An isoleucine stood at the centre of the site, on a target strand that offered backbone hydrogen bonds along its edge and a nonpolar patch beside a neighbouring helix. The target was a thioesterase domain-containing protein from Kickxellaceae, and the binder a 67-residue minibinder. All structures and effects on binding were computed from predicted interfaces, and none was measured.

Target sequence: MAITNSTFVDAVNRNYELVNKYLHYGMDVVPRVTWASVDTNEFIAEWLVTSDYISSTGCIDEGCLGTITDNTTAMLIGSLVPGDKSVSTSISVQGVSPIAPQTTVEIWCRMSNRGTKQPHATAVFRDKLDPSRIYAVGTHTKFFKTGLVETQPKM

Starting binder sequence: GDFRVRVEVERQPNGTLNIRMDVDPLDDDDLFSDDVSDIFGLAFFFIFRHADEIDDLVIDLEVFDRP

Backbone model:
């Protein structure tokens, strides 16, 4: 099989995907958004916990919740503050109750502030069948290069 | 660019972890490097690999980006 520029590019990108998978543990978890509100800057997503991210304790690893917090809140922030280059500067996860495999988790994401340069968002991980059962709370602070000073629609 | 990473992990009585991770740039020119997001993934993976061994952990590092 001959190596061309396109097959070499594909191989390099595939290697980056493998490295990112190990470097970005939990990145292949893609919760499904089931409800969203622009007026309140929030959405709810669902995630069926599989055995892929279960630690030796028999429950979900909080590092995975960190990655999911990163990804889901970034999707919210990006949908509400489009178009600027940004970076994460803080991510936290507070474990509240262990999550067993095959649990359907509801992830309630909302912006807690809409600063011009440093938006902050939270993700509440809770049971879909009993939303009063909180599993974890994640937070994410991003920093935007230009500071989206025009975060309101122009009239 | 160069940045400082602080990771704090605390094991709770019910067996769950509290994780806090903060990144500060050391060089204003490279705040938006792809390496910053790689650090979050590496830290979460490290926590996964060592979950049984972690009670209270603080990591405070300076990371030097090489062009």
């Amino acid at each position: 099989m001959a190596i061309t520029n396109s097959t070499f590019v594909d191989a390099v990108n595939r290697n980056y995907e493998l490295v990112n998978k190990y470097l970005h543990y939990g990145m292949d978890v893609v919760p499904r958004v089931t409800w969203a509100s622009v007026d309140t800057n929030e959405f709810i997503a669902e995630w069926l916990v599989t055995s892929d991210y279960i630690s030796s304790t028999g429950c979900i690893d909080e590092g995975c919740l960190g990655t999911i917090t990163d990804n889901t809140t970034a999707m919210l922030i990006g949908s509400l503050v489009p178009g600027d280059k940004s970076v994460s500067t803080s991510i936290s996860v507070q474990g509240v109750s262990p999550i067993a495999p095959q649990t359907t988790v509801e992830i309630w994401c909302r912006m807690s502030n809409r600063g011009t340069k440093q938006p902050h968002a939270t993700a509440v991980f809770r049971d879909k069948l009993d939303p009063s059962r909180i599993y974890a709370v994640g937070t994410h602070t991003k920093f935007f290069k230009t500071g989206l000073v025009e975060t309101q629609p122009k009239m | 660019g160069d940045f400082r990473v602080r990771v704090e992990v605390e094991r709770q009585p019910n067996g769950t972890l509290n994780i806090r991770m903060d990144v500060d740039p050391l060089d204003d020119d490279d705040l938006f490097s792809d390496d910053v997001s790689d650090i979050f993934g590496l830290a979460f993976f490290f926590i996964f690999r060592h979950a049984d061994e972690i009670d209270d952990l603080v990591i405070d590092l300076e990371v030097f980006d090489r062009p």

That isoleucine was target Ile91. The binder's second strand paired with the target from Thr89 to Gly95, while its helix laid Phe40 and Phe44 against Ile91. Each variant was made by editing the incumbent, the best binder up to that point, and was compared with it.

The first edit, Ala51→Ser, replaced a loop residue that grazed target Asp61. For this variant, the predicted affinity improved, and it became the incumbent. Serine lay lightly against target Ser55 and Asp61, where a hydroxyl probably suited the polar surroundings better than a methyl group.

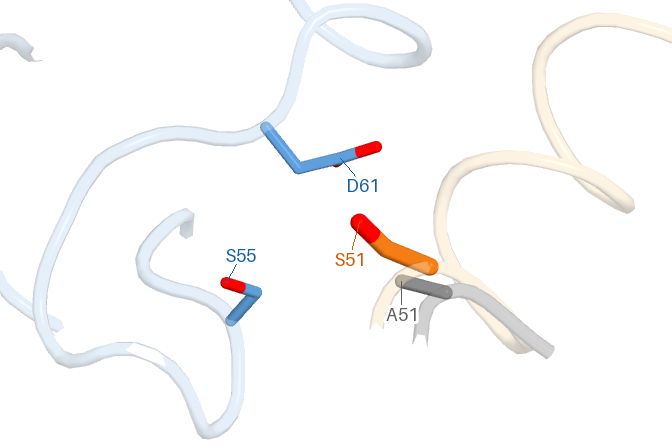
Ala51→Ser near target Ser55 and Asp61, with the old side chain gray, the new one orange and target residues blue. Here and below, any dashes link polar atoms that lie close in one sampled model; the text goes by what most predictions agree on, which may be fewer bonds.

Leu17→Phe, Gly41→Leu and Phe45→Tyr came together. Strand residue Leu17 had met target Glu62 and Gly95; in the helix, Gly41 had skimmed target Leu23 and Tyr25, and Phe45 had touched Tyr25 and Gly26. Predicted affinity after these edits was essentially unchanged, and the incumbent stayed. Phe17 reproduced the leucine's contacts, Leu41 made only glancing ones and Tyr45 retained Tyr25, so the added bulk apparently bought little.

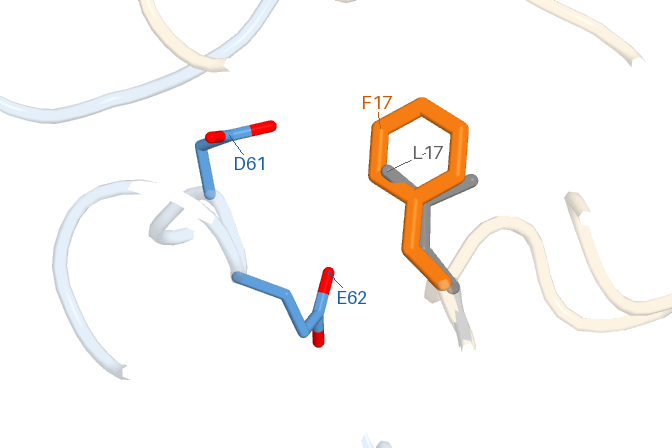
Leu17→Phe beside target Asp61 and Glu62.

Asp29→Ile altered a loop residue with no lasting contact, and Leu42→Asp a helix residue resting on target Tyr25. The computed consequence was strengthened binding, and both were carried forward. Ile29 reached target Phe143, while Asp42 no longer engaged the target. The new hydrophobic contact may have outweighed the lost one, although neither edit was tested alone.

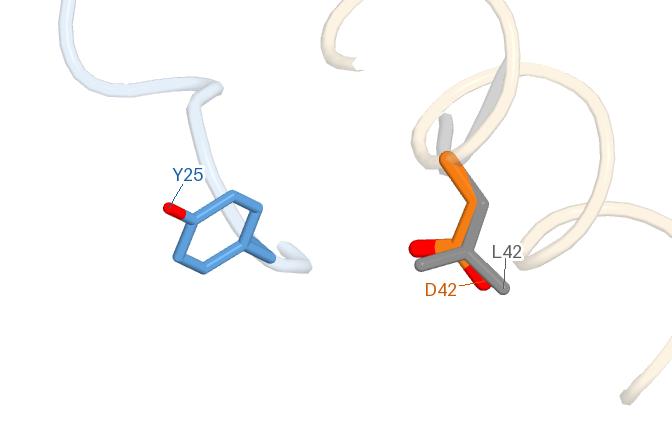
Leu42→Asp near target Tyr25.

The next variant combined Ile19→Val, Asp38→Ala and Phe40→Ile. Ile19 had leaned on target Glu62, Asp38 had hydrogen-bonded to His24, and Phe40 had covered Ser88 through Ile91. The predicted affinity declined sharply. Val19 kept just its backbone pairing, Ala38 lost the hydrogen bond, and Ile40 touched only target Ile91. Shrinking these side chains together probably left the interface underfilled.

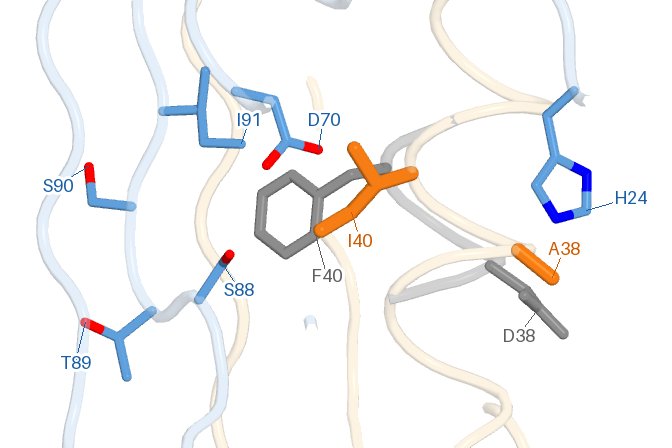
Phe40→Ile and Asp38→Ala, with target His24 and Ser88 through Ile91.

Asn18→Asp, Met21→Phe and Phe44→Gly followed. On the strand, Asn18 had contacted target Gln94 and Met21 had paired with Ile91; Phe44 had lain against target Gly63, Gly66 and Ile91. Modelled affinity was reduced. The binder adopted a different pose, with Asp18 drifting towards target Ser92, Phe21 pairing with Thr89 and Gly44 making no stable contact. Either removing the helix's ring or crowding the strand could have upset the register.

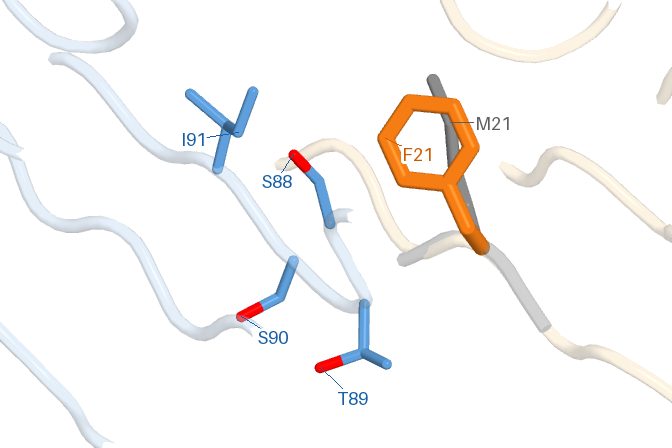
Met21→Phe near target Ser88 through Ile91, with the old binder laid onto the new pose.

Ile19→Met, Phe45→Met and Ser51→Pro changed residues that respectively touched target Glu62, touched Tyr25 and, in this incumbent, hydrogen-bonded to Asp61. The predicted consequence was greatly weakened binding. Met19 added contacts with target Gly63 and Val93, and Met45 kept Tyr25, but the pose shifted. Proline could not donate the bond to Asp61 and may also have strained the loop.

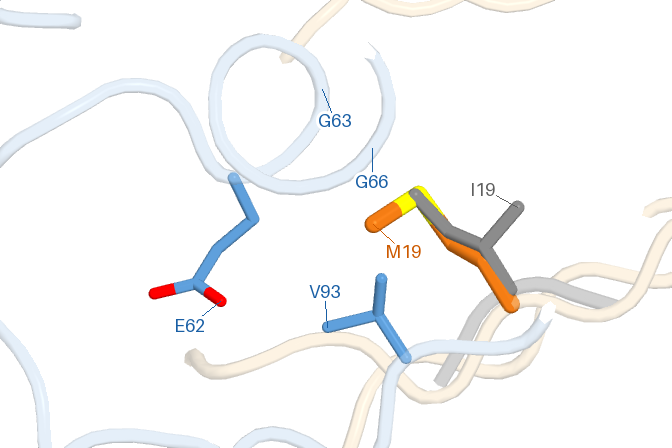
Ile19→Met near target Glu62, Gly63 and Val93, with the old binder laid onto the new pose.

In another variant, Asp22→Ser replaced a hydrogen-bond partner of target Ser90, Phe44→Tyr modified the ring over Gly63, Gly66 and Ile91, and Phe48→Arg replaced one against Tyr53 and Asp61. The computed affinity declined. Ser22 lost its bond and Arg48 kept the same neighbours, while Tyr44 bonded to target Asp70 but left Gly63. The new polar contact seemingly failed to repay the losses.

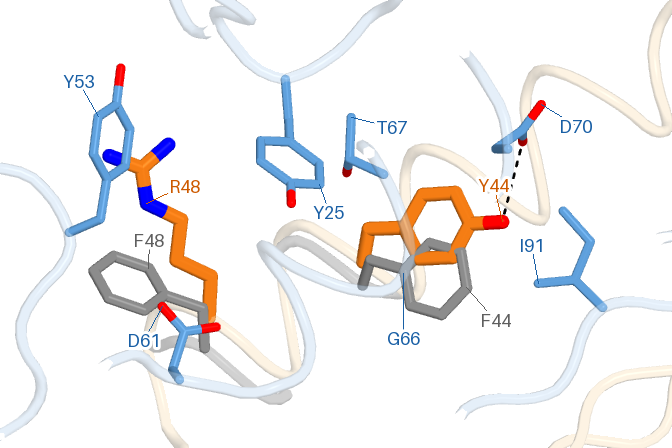
Phe44→Tyr and Phe48→Arg, with target Tyr53, Asp61, Gly66, Asp70 and Ile91.

Phe32→Leu, at a loop position touching target Val87 and Lys145, was combined with Gly41→Ala and Glu53→Arg, at positions without steady contacts. Predicted affinity after these edits was improved, giving a new incumbent. Leu32 preserved the ring's contacts, Ala41 met target His24, and Arg53 made no lasting contact. Alanine may also have stabilized the helix, but the contributions could not be separated.

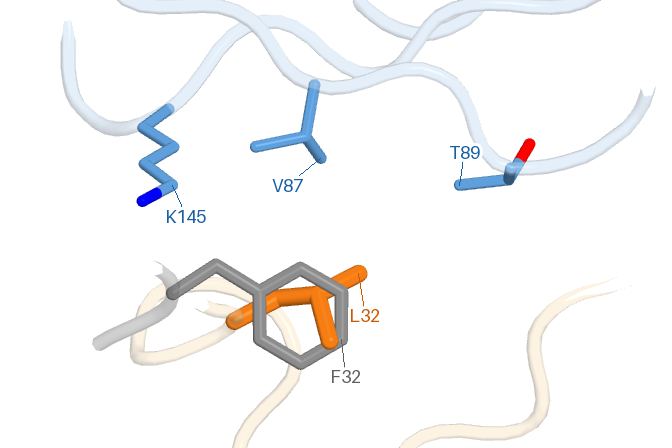
Phe32→Leu beside target Val87, Thr89 and Lys145.

Gln12→Asn, Asp34→Asn and Ser51→Lys altered, respectively, a hydrogen bond to the backbone of target Gly95, a salt bridge to Lys145 and a hydrogen bond to Asp61. The modelled consequence was weakened binding. Asn12 kept its bond and Lys51 formed a salt bridge with target Glu62, but neutral Asn34 gave up Lys145. The two ion pairs may not have been of equal value.

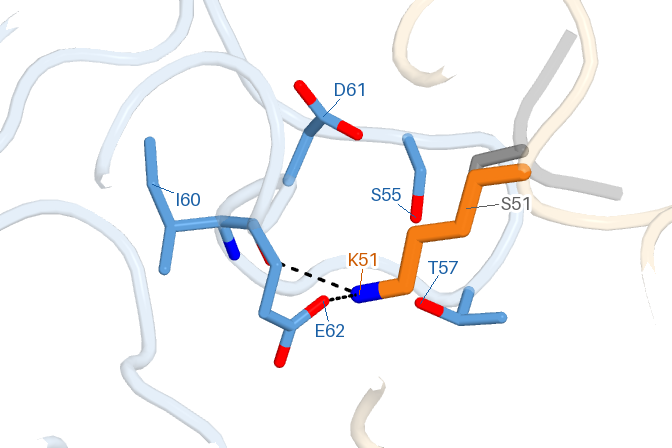
Ser51→Lys among target Ser55, Ile60, Asp61 and Glu62.

Next came Asn14→Ser, Phe44→Val and Arg49→Met. Asn14 had bonded to the backbone of target Val96, Phe44 had bridged the target's helix and Ile91, and Arg49 had lacked a steady partner. The predicted affinity fell steeply. In a different pose, Ser14 bonded to target Gln94, Met49 met Tyr25 and Val44 retained only Ile91. Valine was plausibly too short to span the gap.

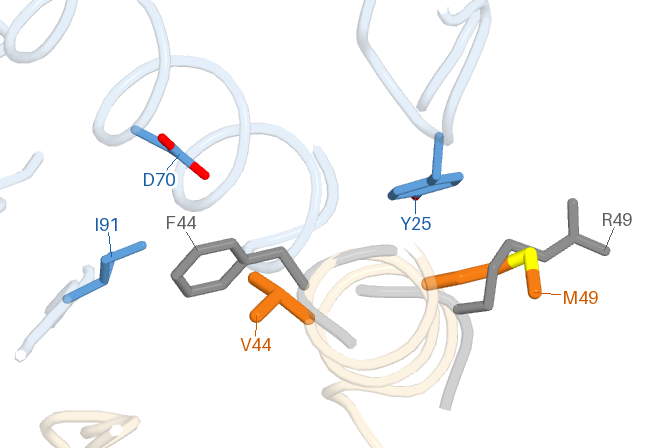
Phe44→Val and Arg49→Met near target Tyr25, Asp70 and Ile91, with the old binder laid onto the new pose.

Ala41→Arg enlarged the residue against target His24, Ser51→Ala removed the hydroxyl bonded to Asp61, and Phe64→Arg changed a residue without lasting target contact. Computed affinity was greatly reduced. The binder settled differently, with Arg41 still at target His24, Ala51 just brushing Glu62 and Gly63, and Arg64 unengaged. Losing the hydroxyl probably contributed, but the contacts did not explain so large a drop.

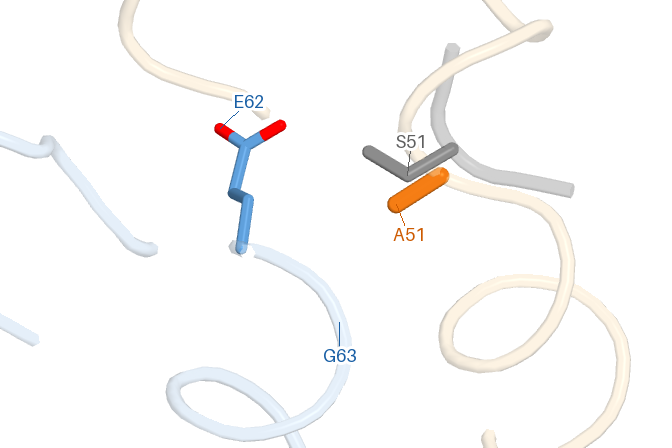
Ser51→Ala near target Glu62 and Gly63, with the old binder laid onto the new pose.

Asp22→Glu lengthened the partner of target Ser90, and Phe48→Ile replaced the ring against Tyr53 and Asp61. The predicted consequence was roughly preserved binding, and the incumbent stood. Glu22 lost the hydrogen bond, while Ile48 contacted target Tyr53, Gly63 and Cys64. Either both positions were tolerant or the effects cancelled.

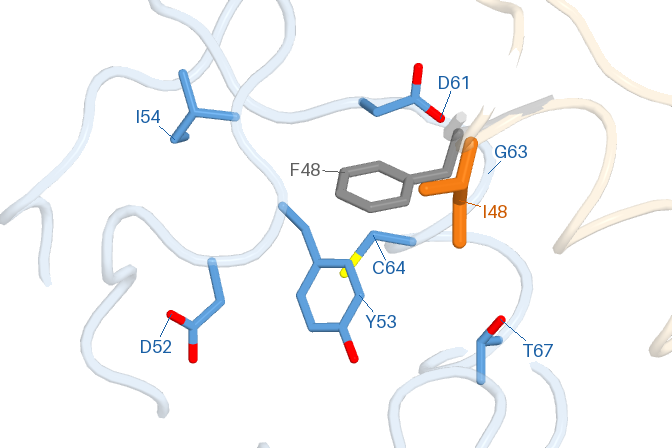
Phe48→Ile among target Tyr53, Asp61, Gly63 and Cys64.

Met21→Val, Phe40→Tyr and Phe48→His changed the residue paired with target Ile91, the ring over Ser88 through Ile91, and the ring beside Tyr53 and Asp61. The modelled affinity improved, and this variant became the incumbent. Val21, a good strand former, maintained the pairing. Tyr40 hydrogen-bonded to the target backbone from Ser88 to Ser90, and His48 bonded to target Asp61 as Ser51 released it. Adding polar groups while retaining the rings probably helped.

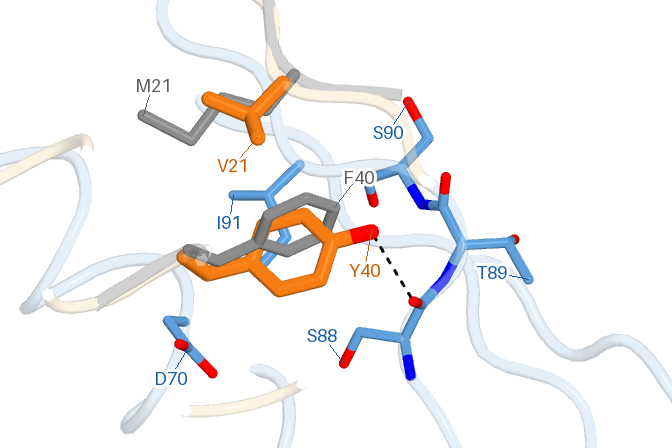
Phe40→Tyr and Met21→Val, with target Asp70 and Ser88 through Ile91.

Leu32→Phe alone restored the original residue where leucine had touched target Val87 and bonded through its backbone to Lys145. Predicted affinity after this edit was reduced. The ring spread onto target Lys85, Ser86 and Phe143, yet the backbone bond and binder Asp34's salt bridge to Lys145 both disappeared. The extra bulk apparently disturbed the loop's polar contacts.

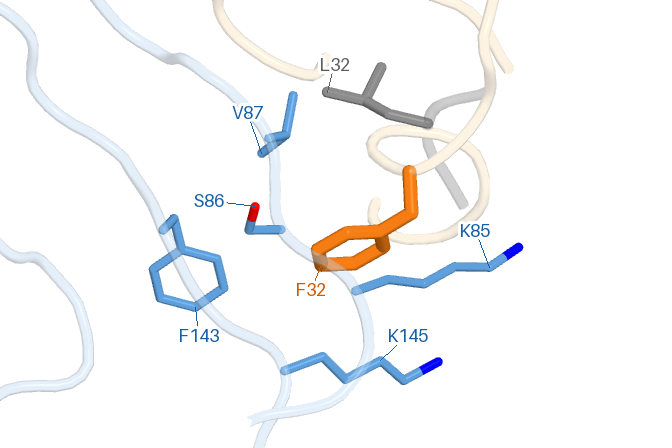
Leu32→Phe near target Val87, Phe143 and Lys145, with the old binder laid onto the new pose.

Gln12→Asp, Ile19→Thr and Phe45→Tyr affected residues engaging, respectively, the backbone of target Gly95, Glu62, and both His24 and Tyr25. The computed consequence was weakened binding. Asp12 lost the hydrogen bond, Thr19 kept only its strand pairing, and Tyr45 touched only Tyr25. Since tyrosine had been tolerated there in an earlier combination, the other edits were the likelier causes.

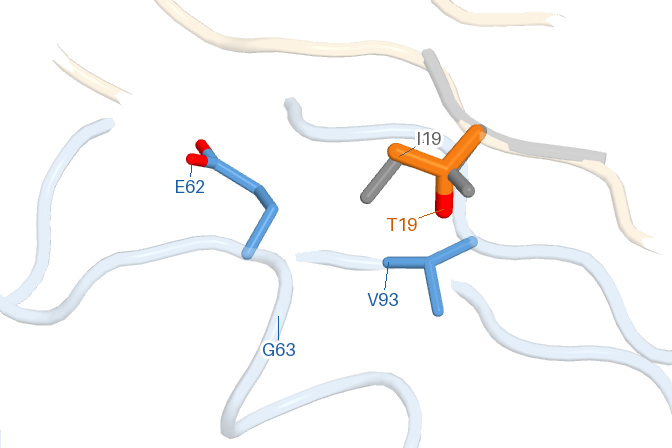
Ile19→Thr beside target Glu62, Gly63 and Val93.

Leu17→Arg, Ile29→Val and Asp30→Glu replaced residues that lay against target Glu62, rested on Phe143 and bonded to the backbone of Thr146, respectively. The predicted affinity declined. Arg17 formed salt bridges with target Asp61 and Glu62, but Val29 left Phe143, Glu30 lost its bond, and binder Leu32 and Asp34 lost their bonds to target Lys145. Loosening the loop probably cost more than the new charge pairs returned.

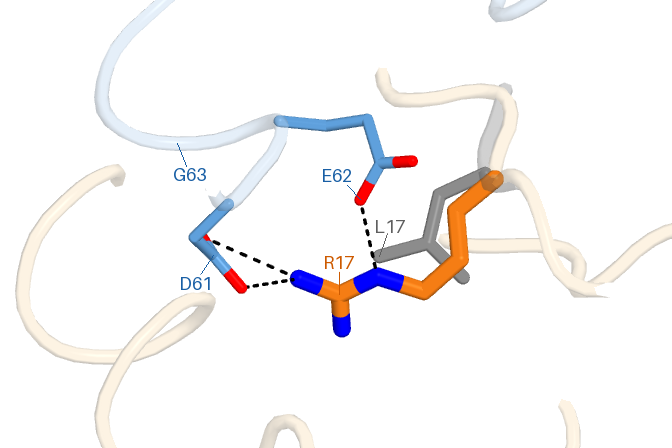
Leu17→Arg beside target Asp61, Glu62 and Gly63.

The best design overall was therefore the incumbent carrying Met21→Val, Phe40→Tyr and Phe48→His, together with the earlier Asp29→Ile, Phe32→Leu, Gly41→Ala, Leu42→Asp, Ala51→Ser and Glu53→Arg. It was predicted to bind far better than the starting design, through a confidently modelled interface.

Final binder sequence: GDFRVRVEVERQPNGTLNIRVDVDPLDDIDLLSDDVSDIYADAFFFIHRHSDRIDDLVIDLEVFDRP

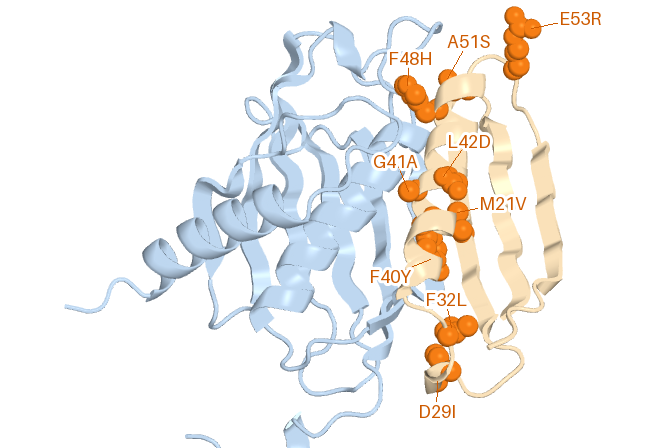
The final complex, with the target pale blue, the binder pale orange and side chains that differ from the start shown as orange spheres.

The predictions favored a binder strand paired with target Thr89 through Gly95, carrying isoleucine at position 19 and a compact valine at 21. They favored aromatic cover over target Ile91, with tyrosine at binder position 40 to bond to the backbone and phenylalanine at 44 to reach Gly63 and Gly66. Near target Asp61, the preferred residues were modest polar ones, binder His48 and Ser51. The binder's loop and helix entrance fared best with Ile29 on target Phe143, Asp30 bonded to Thr146, and Leu32 and Asp34 holding Lys145.

The predictions argued against shrinking the binder's rings at 40 and 44, replacing Ile19 or Ser51, enlarging Leu32, and trading the hold on target Lys145 for salt bridges elsewhere. Only the preferences for serine over alanine at 51 and leucine over phenylalanine at 32 rested on single edits; the rest were inferred from combinations.